The target is a fungal N-terminal domain-containing protein from Apiospora.

Target sequence: MADPLSVAGLAAGLVSLSLEVTSGITQYLDALKSRTEELDSARKHNEYLRVSIIAIQASVARAQPHHQAASQVVIDAIKQCECAIKSLEDLVAELTGCDSSTWQRVRLKGKKLRYAFDRPKVHQLTSRLADANATIGTALQILAM

Starting binder: DARERALNRAIRRQERALRRVERRGTSPQVQFQAAIVRFQLAHYRFARAEVRLREDGNIREVRRADREFDRAMRELLRAVEA

Predicted structure:
Amino acid sequence: MADPLSVAGLAAGLVSLSLEVTSGITQYLDALKSRTEELDSARKHNEYLRVSIIAIQASVARAQPHHQAASQVVIDAIKQCECAIKSLEDLVAELTGCDSSTWQRVRLKGKKLRYAFDRPKVHQLTSRLADANATIGTALQILAM
Amino acid sequence: DARERALNRAIRRQERALRRVERRGTSPQVQFQAAIVRFQLAHYRFARAEVRLREDGNIREVRRADREFDRAMRELLRAVEA
């Protein structure tokens, strides 16, 4: 059975990584300048991810010691979330033509990237967000028990 | 459609979970758990509405689910701060 401090550490790491990635995804979607149903769907799933991350942090903070023991399922779900978020970074890098460190530097300078709308890749982004959201949702419900 | 059937099953599970949580009272811990279940339920309903939009063009269901999702999101964030 997983140690509560180990689960809290993994969740804190996930929160930190996820905040960086969701900020980048939001900036990418904003930079496209066009609005379609696919972009609106991706924005909504991204909002779910951001709120889920906040709720995970709150759940960890509220956990009682005897309720903080996490099954291997929770640990695996948190690690799958990390993998899904990394995959989203890679997709954003593909869509922008930059690696993750490069677009983070561009973001820090306040510049917006302008790229042609690519409907198949936006659908891919939406699918990866939906998969990540499903994984995070499972972990969130387990953590909140 | 297999995806819609899977979403219907997930929605029914969350509806049962919500009733179960709400029976335990109104304490802040119970309210936080209920807000999480409502948030998950709203997300599944939004995903189902998206499937129906692609199949049937039902934009009104998507707009309704979007508003309900926004409400569930705000309620969860409020519960986090409580």

All structures and binding effects described here are computed, and none has been measured.

Round 1 tries Q33H+I36V+L53I+L76Y on the starting binder, our first reference, and predicted affinity is far lower. In the reference, binder Q33 hydrogen bonds to the backbone of target A144, I36 rests on target L140, L53 grazes target E37, and L76 lies against target V51 and A55. The variant cannot be placed reliably. A shorter side chain at 36 or a bulkier one at 76 could spoil the fit, but neither is tested alone.

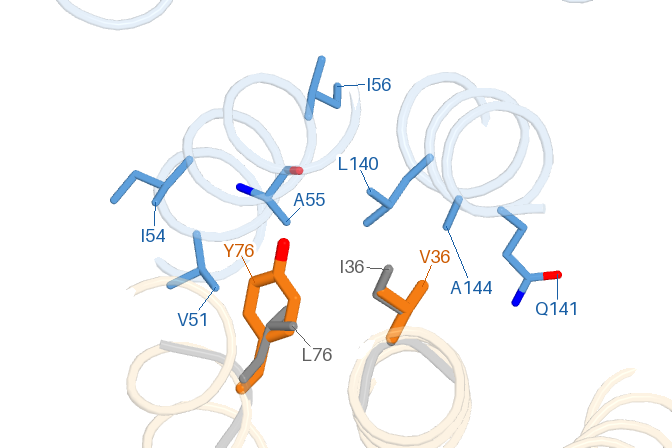
L76Y and I36V laid onto the reference pose, with old side chains in gray, new ones in orange, and target residues including V51, A55 and L140 in blue. Each close-up shows one of several predicted models, with close polar atoms joined by dashes; the description keeps to bonds found in a majority of the models.

Round 2, F32M+F69I, also ranks far worse. Binder F32 normally sits against target S59 and R62, and F69 against target K44 and Y48. No dependable binding mode emerges without the two rings, so at least one may supply a flat surface that its replacement cannot.

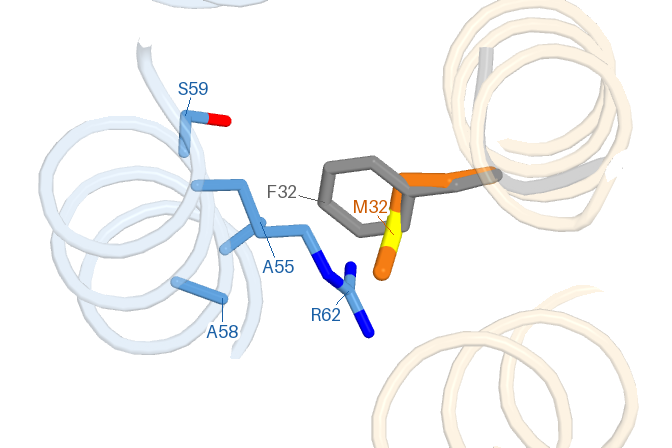
F32M overlaid on the reference pose, near target S59 and R62.

In round 3, F32N+F46P+L77Y gives a large predicted loss. The original residues touch target S59 and R62, K44, and V51 and I54, respectively, and the new arrangement is too uncertain to read. Proline within the binder's second helix is a suspect on general grounds, since it lacks the backbone NH that helical hydrogen bonding needs.

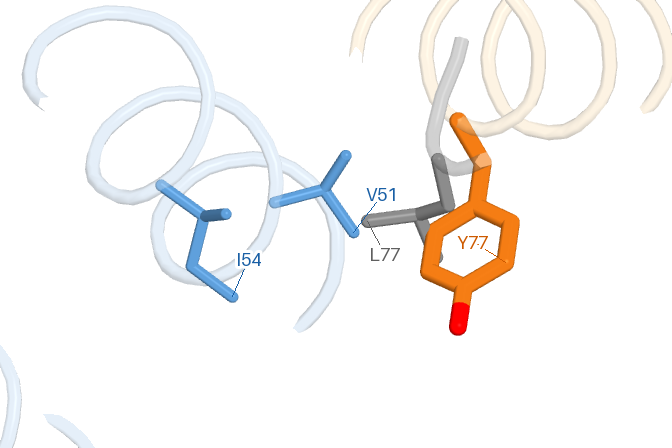
L77Y beside target V51 and I54.

Round 4 brings Q14Y+F32L+Q33D+L77I, which is expected to reduce affinity sharply. It replaces the glutamines that hydrogen bond to target Q141 and the A144 backbone, and reshapes two packing residues. There is no trustworthy pose to inspect, though a charged aspartate could not donate a hydrogen bond as glutamine does.

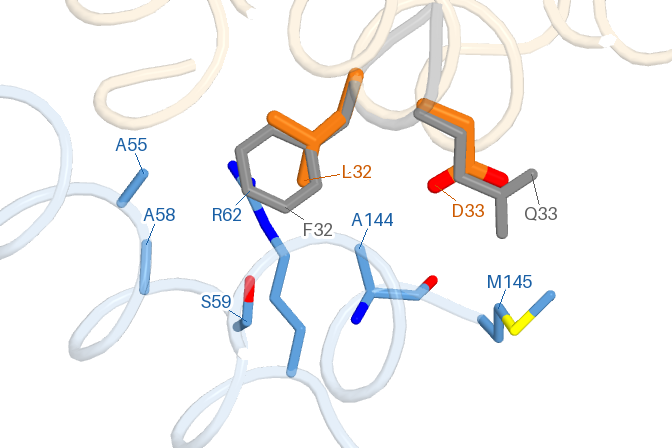
F32L and Q33D on the reference pose, with target S59, R62, A144 and M145.

With L76Y+L77T, round 5 produces a much poorer predicted binder. These leucines on the binder's third helix cover target V51, I54 and A55, and the variant finds no convincing placement. That nonpolar patch plausibly suits leucine better than a large phenol paired with a small polar side chain.

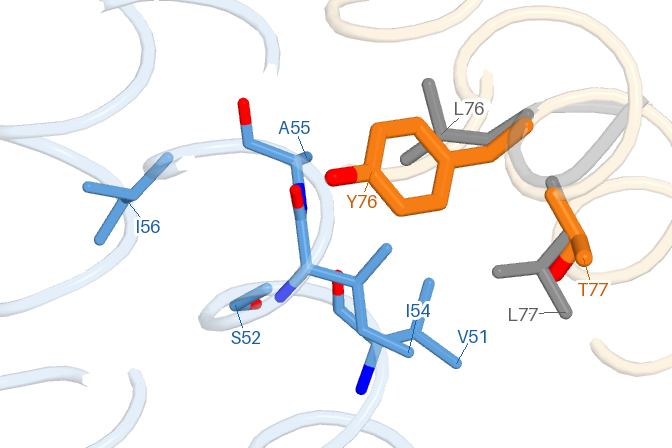
L76Y and L77T superimposed on the reference pose, facing target V51, I54 and A55.

Round 6 tests Q29E+Q31R+F39N+A47Q, and predicted affinity is far higher. Binder F39 touched target Y48, V51 and S52, whereas N39 keeps only Y48. Binder Q47 now brushes target H45, and positions 29 and 31 make no lasting contact before or after. Elsewhere, binder M73 picks up target Y48 and V80 picks up target A55, while Q14 loses its hydrogen bond and F32 its contact with target S59. A smaller residue at 39 may let the third helix settle closer, but the other mutations could contribute. All four go into the new reference.

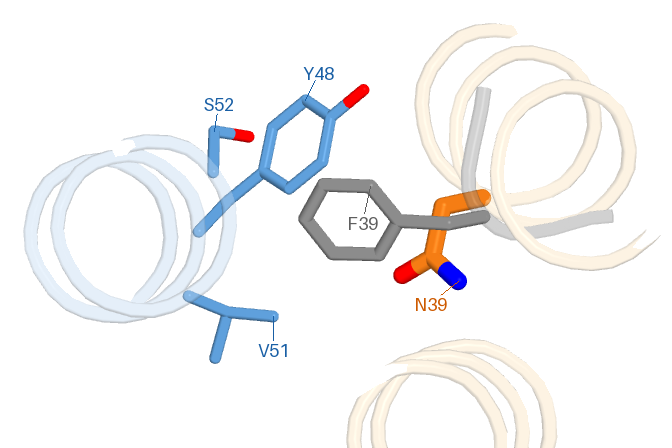
F39N next to target Y48, V51 and S52.

Round 7, L53H+A79R, is expected to enhance affinity. Where leucine only skimmed target E37, binder H53 hydrogen bonds to it, a sensible pairing for a carboxylate. Binder R79 makes a hydrogen bond to target R62 through its backbone, which does not require arginine, and Q14 regains its bond to target Q141. Both mutations are carried forward.

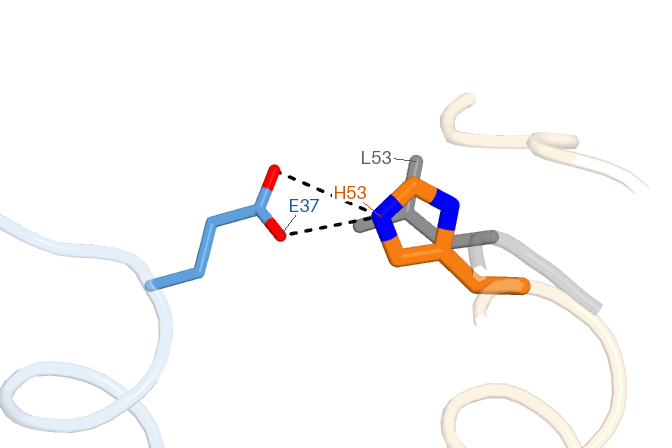
L53H beside target E37.

Round 8 combines I36V+Y44R+M73F+R79Q and ranks far worse than the updated reference. Before the change, binder I36 contacts target L140, M73 nestles among target E47, Y48 and V51, Y44 grazes target A134, and R79 bonds to target R62. The variant's placement is unreliable. I36V has now appeared in two large predicted losses, though always in company.

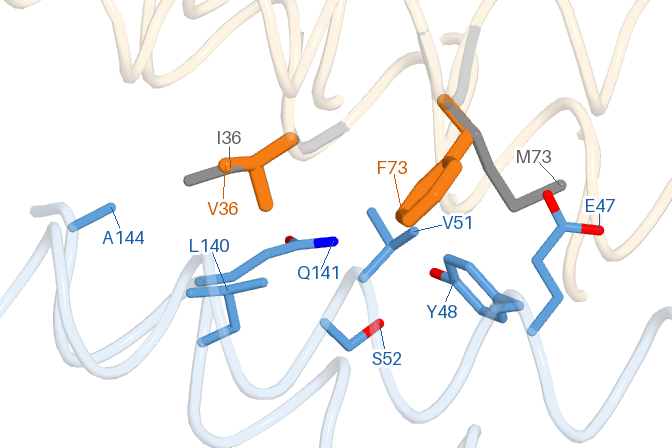
M73F and I36V laid onto the reference pose, near target E47, Y48, V51 and L140.

For Q40F+Q47V in round 9, predicted affinity is much lower. Binder Q40 lay against target G137, but the pose shifts and F40 meets target L10, G13, L14, L17 and I56 instead. Binder V47 makes only glancing contact, and the hydrogen bonds to target Q141 and A144 disappear. The ring may favor a different hydrophobic patch at the expense of the original interface.

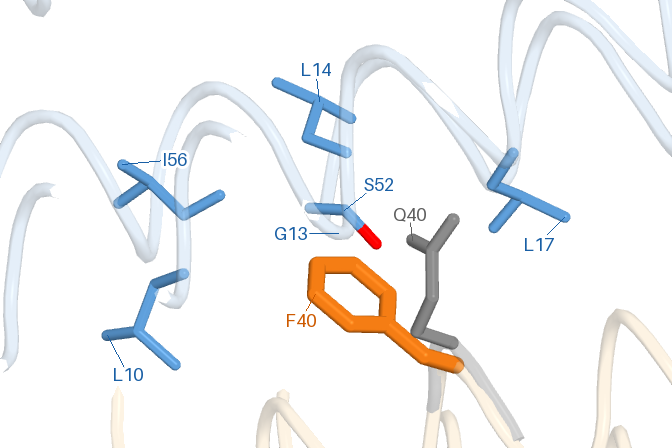
Q40F with the old binder laid onto the new pose, among target L10, G13, L14, L17 and I56.

Round 10, N8D+F32M+N39A+D70A, is a large predicted loss. Binder N8 has no regular partner, but the other mutations remove the ring beside target R62, trim the side chain against target Y48, and delete a salt bridge to target K44. Any relief of the repulsion between binder D70 and target E47 seems insufficient, although there is no credible pose to confirm it.

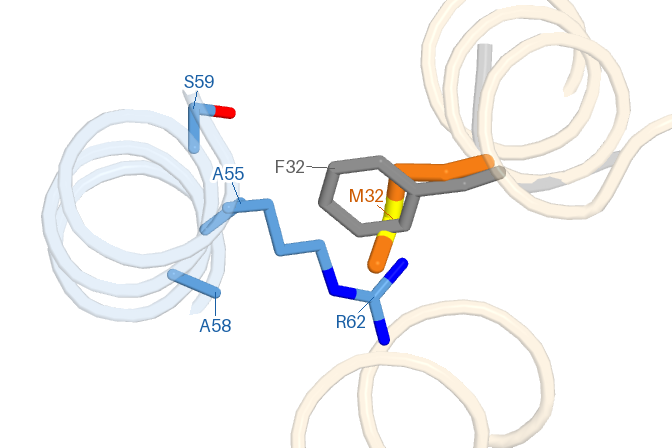
F32M placed on the reference pose, alongside target A55, A58, S59 and R62.

In round 11, I36H+E50T ranks far worse. Binder I36 had offered a nonpolar surface to target L140, and E50 a hydrogen bond to target S41. The new contacts are unresolved, but histidine may be too polar for the first job and threonine too short for the second.

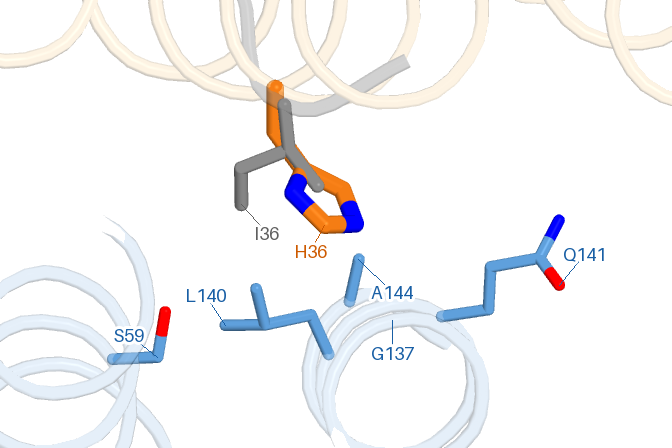
I36H near target G137, L140, Q141 and A144.

Round 12 introduces M73Y+L77Y, giving a poorer predicted binder. Binder Y73 keeps target Y48 and V51 but loses E47, while Y77 hardly reaches target V51 and leaves I54. The binder shifts, its first helix engaging target E20 as the bonds to target Q141 and A144 break. The tyrosines are probably too bulky together for the original fit.

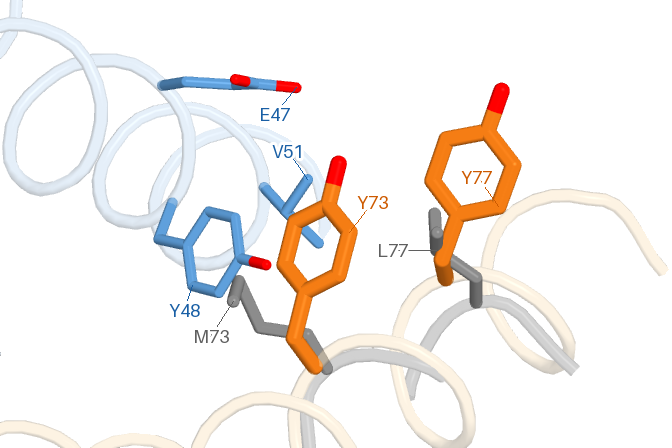
M73Y and L77Y with the old binder laid onto the new pose, beside target E47, Y48 and V51.

Round 13, Q40N+L76F+V80I+A82M, is expected to reduce affinity greatly. Binder N40 adds hydrogen bonds to target Y48, Q141 and the G137 backbone. F76 keeps the leucine's partners, I80 adds target I54, and position 82 stays marginal. The backbone bond from binder R79 to target R62 is lost, but the contacts do not really explain so large a drop.

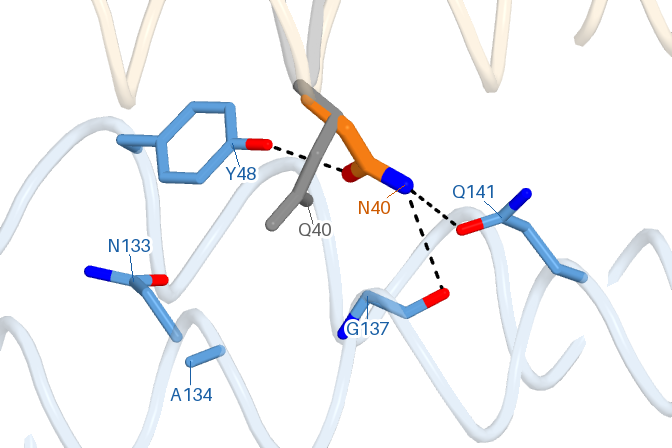
Q40N among target Y48, N133, G137 and Q141.

Round 14 tries N39L+Y44L+H53K, and predicted affinity is essentially unchanged. Binder L39 reaches target V51 as well as Y48, L44 gives up a faint contact with target A134, and K53 turns the hydrogen bond with target E37 into a salt bridge. Binder L76 and V80 both lose target A55. The reference stays, and the tolerance of leucine suggests that position 39 need not be polar.

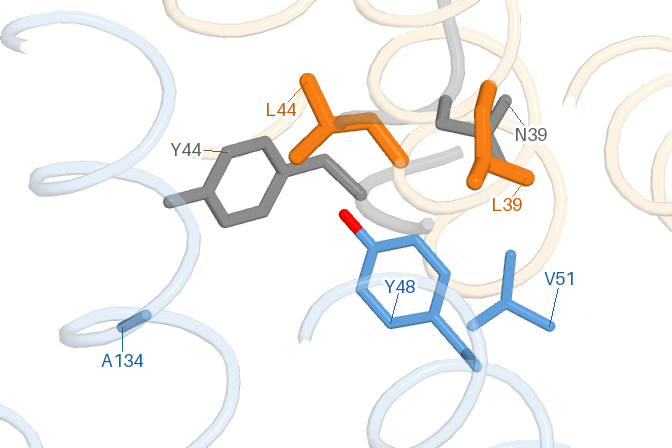
N39L and Y44L with target Y48, V51 and A134.

In round 15, A17I+H43Y+F46Y yields a predicted gain. Binder Y43 retains the histidine's packing against target H45, Y48 and N133 and adds hydrogen bonds to H45 and N133, so a ring with a polar tip appears to suit this spot. Binder Y46 lies on target K44 as phenylalanine did, and I17 lightly touches target Q141 and M145. Binder Q33 and V37 also gain contact with target M145. This variant becomes the reference.

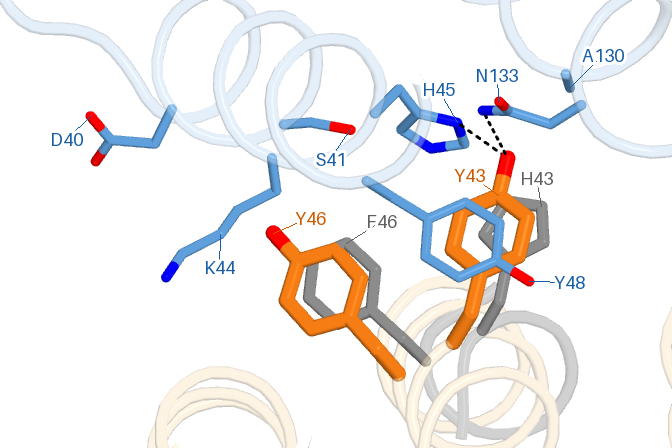
H43Y and F46Y near target K44, H45, Y48 and N133.

Round 16, I17A+Y46F+H53L+R79A, ranks about the same, so the reference is kept. Binder F46 still covers target K44, and A79 still bonds to target R62 through its backbone. The hydrogen bond to target E37 and the light contacts at binder position 17 go, with no apparent net cost. This variant is simply the round 6 design plus H43Y, which points to Y43 as the main source of the predicted gain since then.

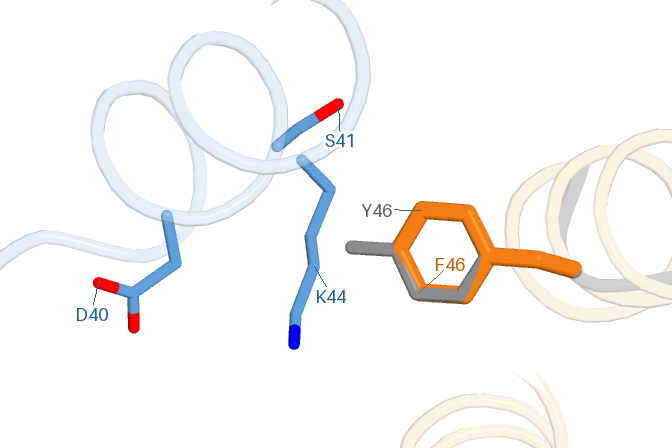
Y46F beside target D40, S41 and K44.

The best design overall is the one from round 15, carrying A17I+Q29E+Q31R+F39N+H43Y+F46Y+A47Q+L53H+A79R. It ranks far better than the start, and its interface is predicted with confidence.

Final binder: DARERALNRAIRRQERILRRVERRGTSPEVRFQAAIVRNQLAYYRYQRAEVRHREDGNIREVRRADREFDRAMRELLRRVEA

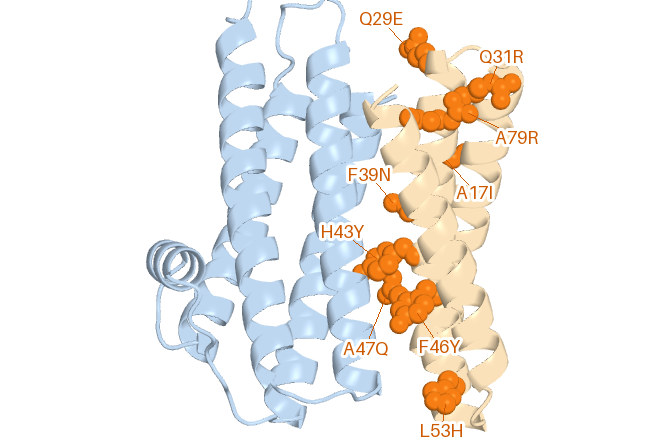
The final complex, with the target in pale blue, the binder in pale orange, and side chains that differ from the start as orange spheres.

Against this target, the predictions favor an interface carried by the binder's second and third helices. The best-supported choice is tyrosine at 43, which both packs and hydrogen bonds around target H45, Y48 and N133. Nearby, designs with asparagine or leucine at 39 rank above those with phenylalanine, although that change is never isolated.

The favored designs also keep moderately sized nonpolar side chains at binder M73, L76, L77 and V80 along the target's V51 to A58 surface, isoleucine at 36 against target L140, and aromatic rings at 32, facing target R62, and at 46 and 69, facing target K44. Their polar contacts come from binder Q14, Q33 and Q40 near target G137, Q141 and A144, from E50 at target S41, and from D66 and D70 at target K44. Binder positions 17, 53 and 79 look more forgiving.

The predictions disfavor aromatics at binder positions 73, 76 and 77, replacements of F32, I36 or Q40, and proline within a contact helix. Those warnings come from combined mutations, so they are firmer as a pattern than for any single residue.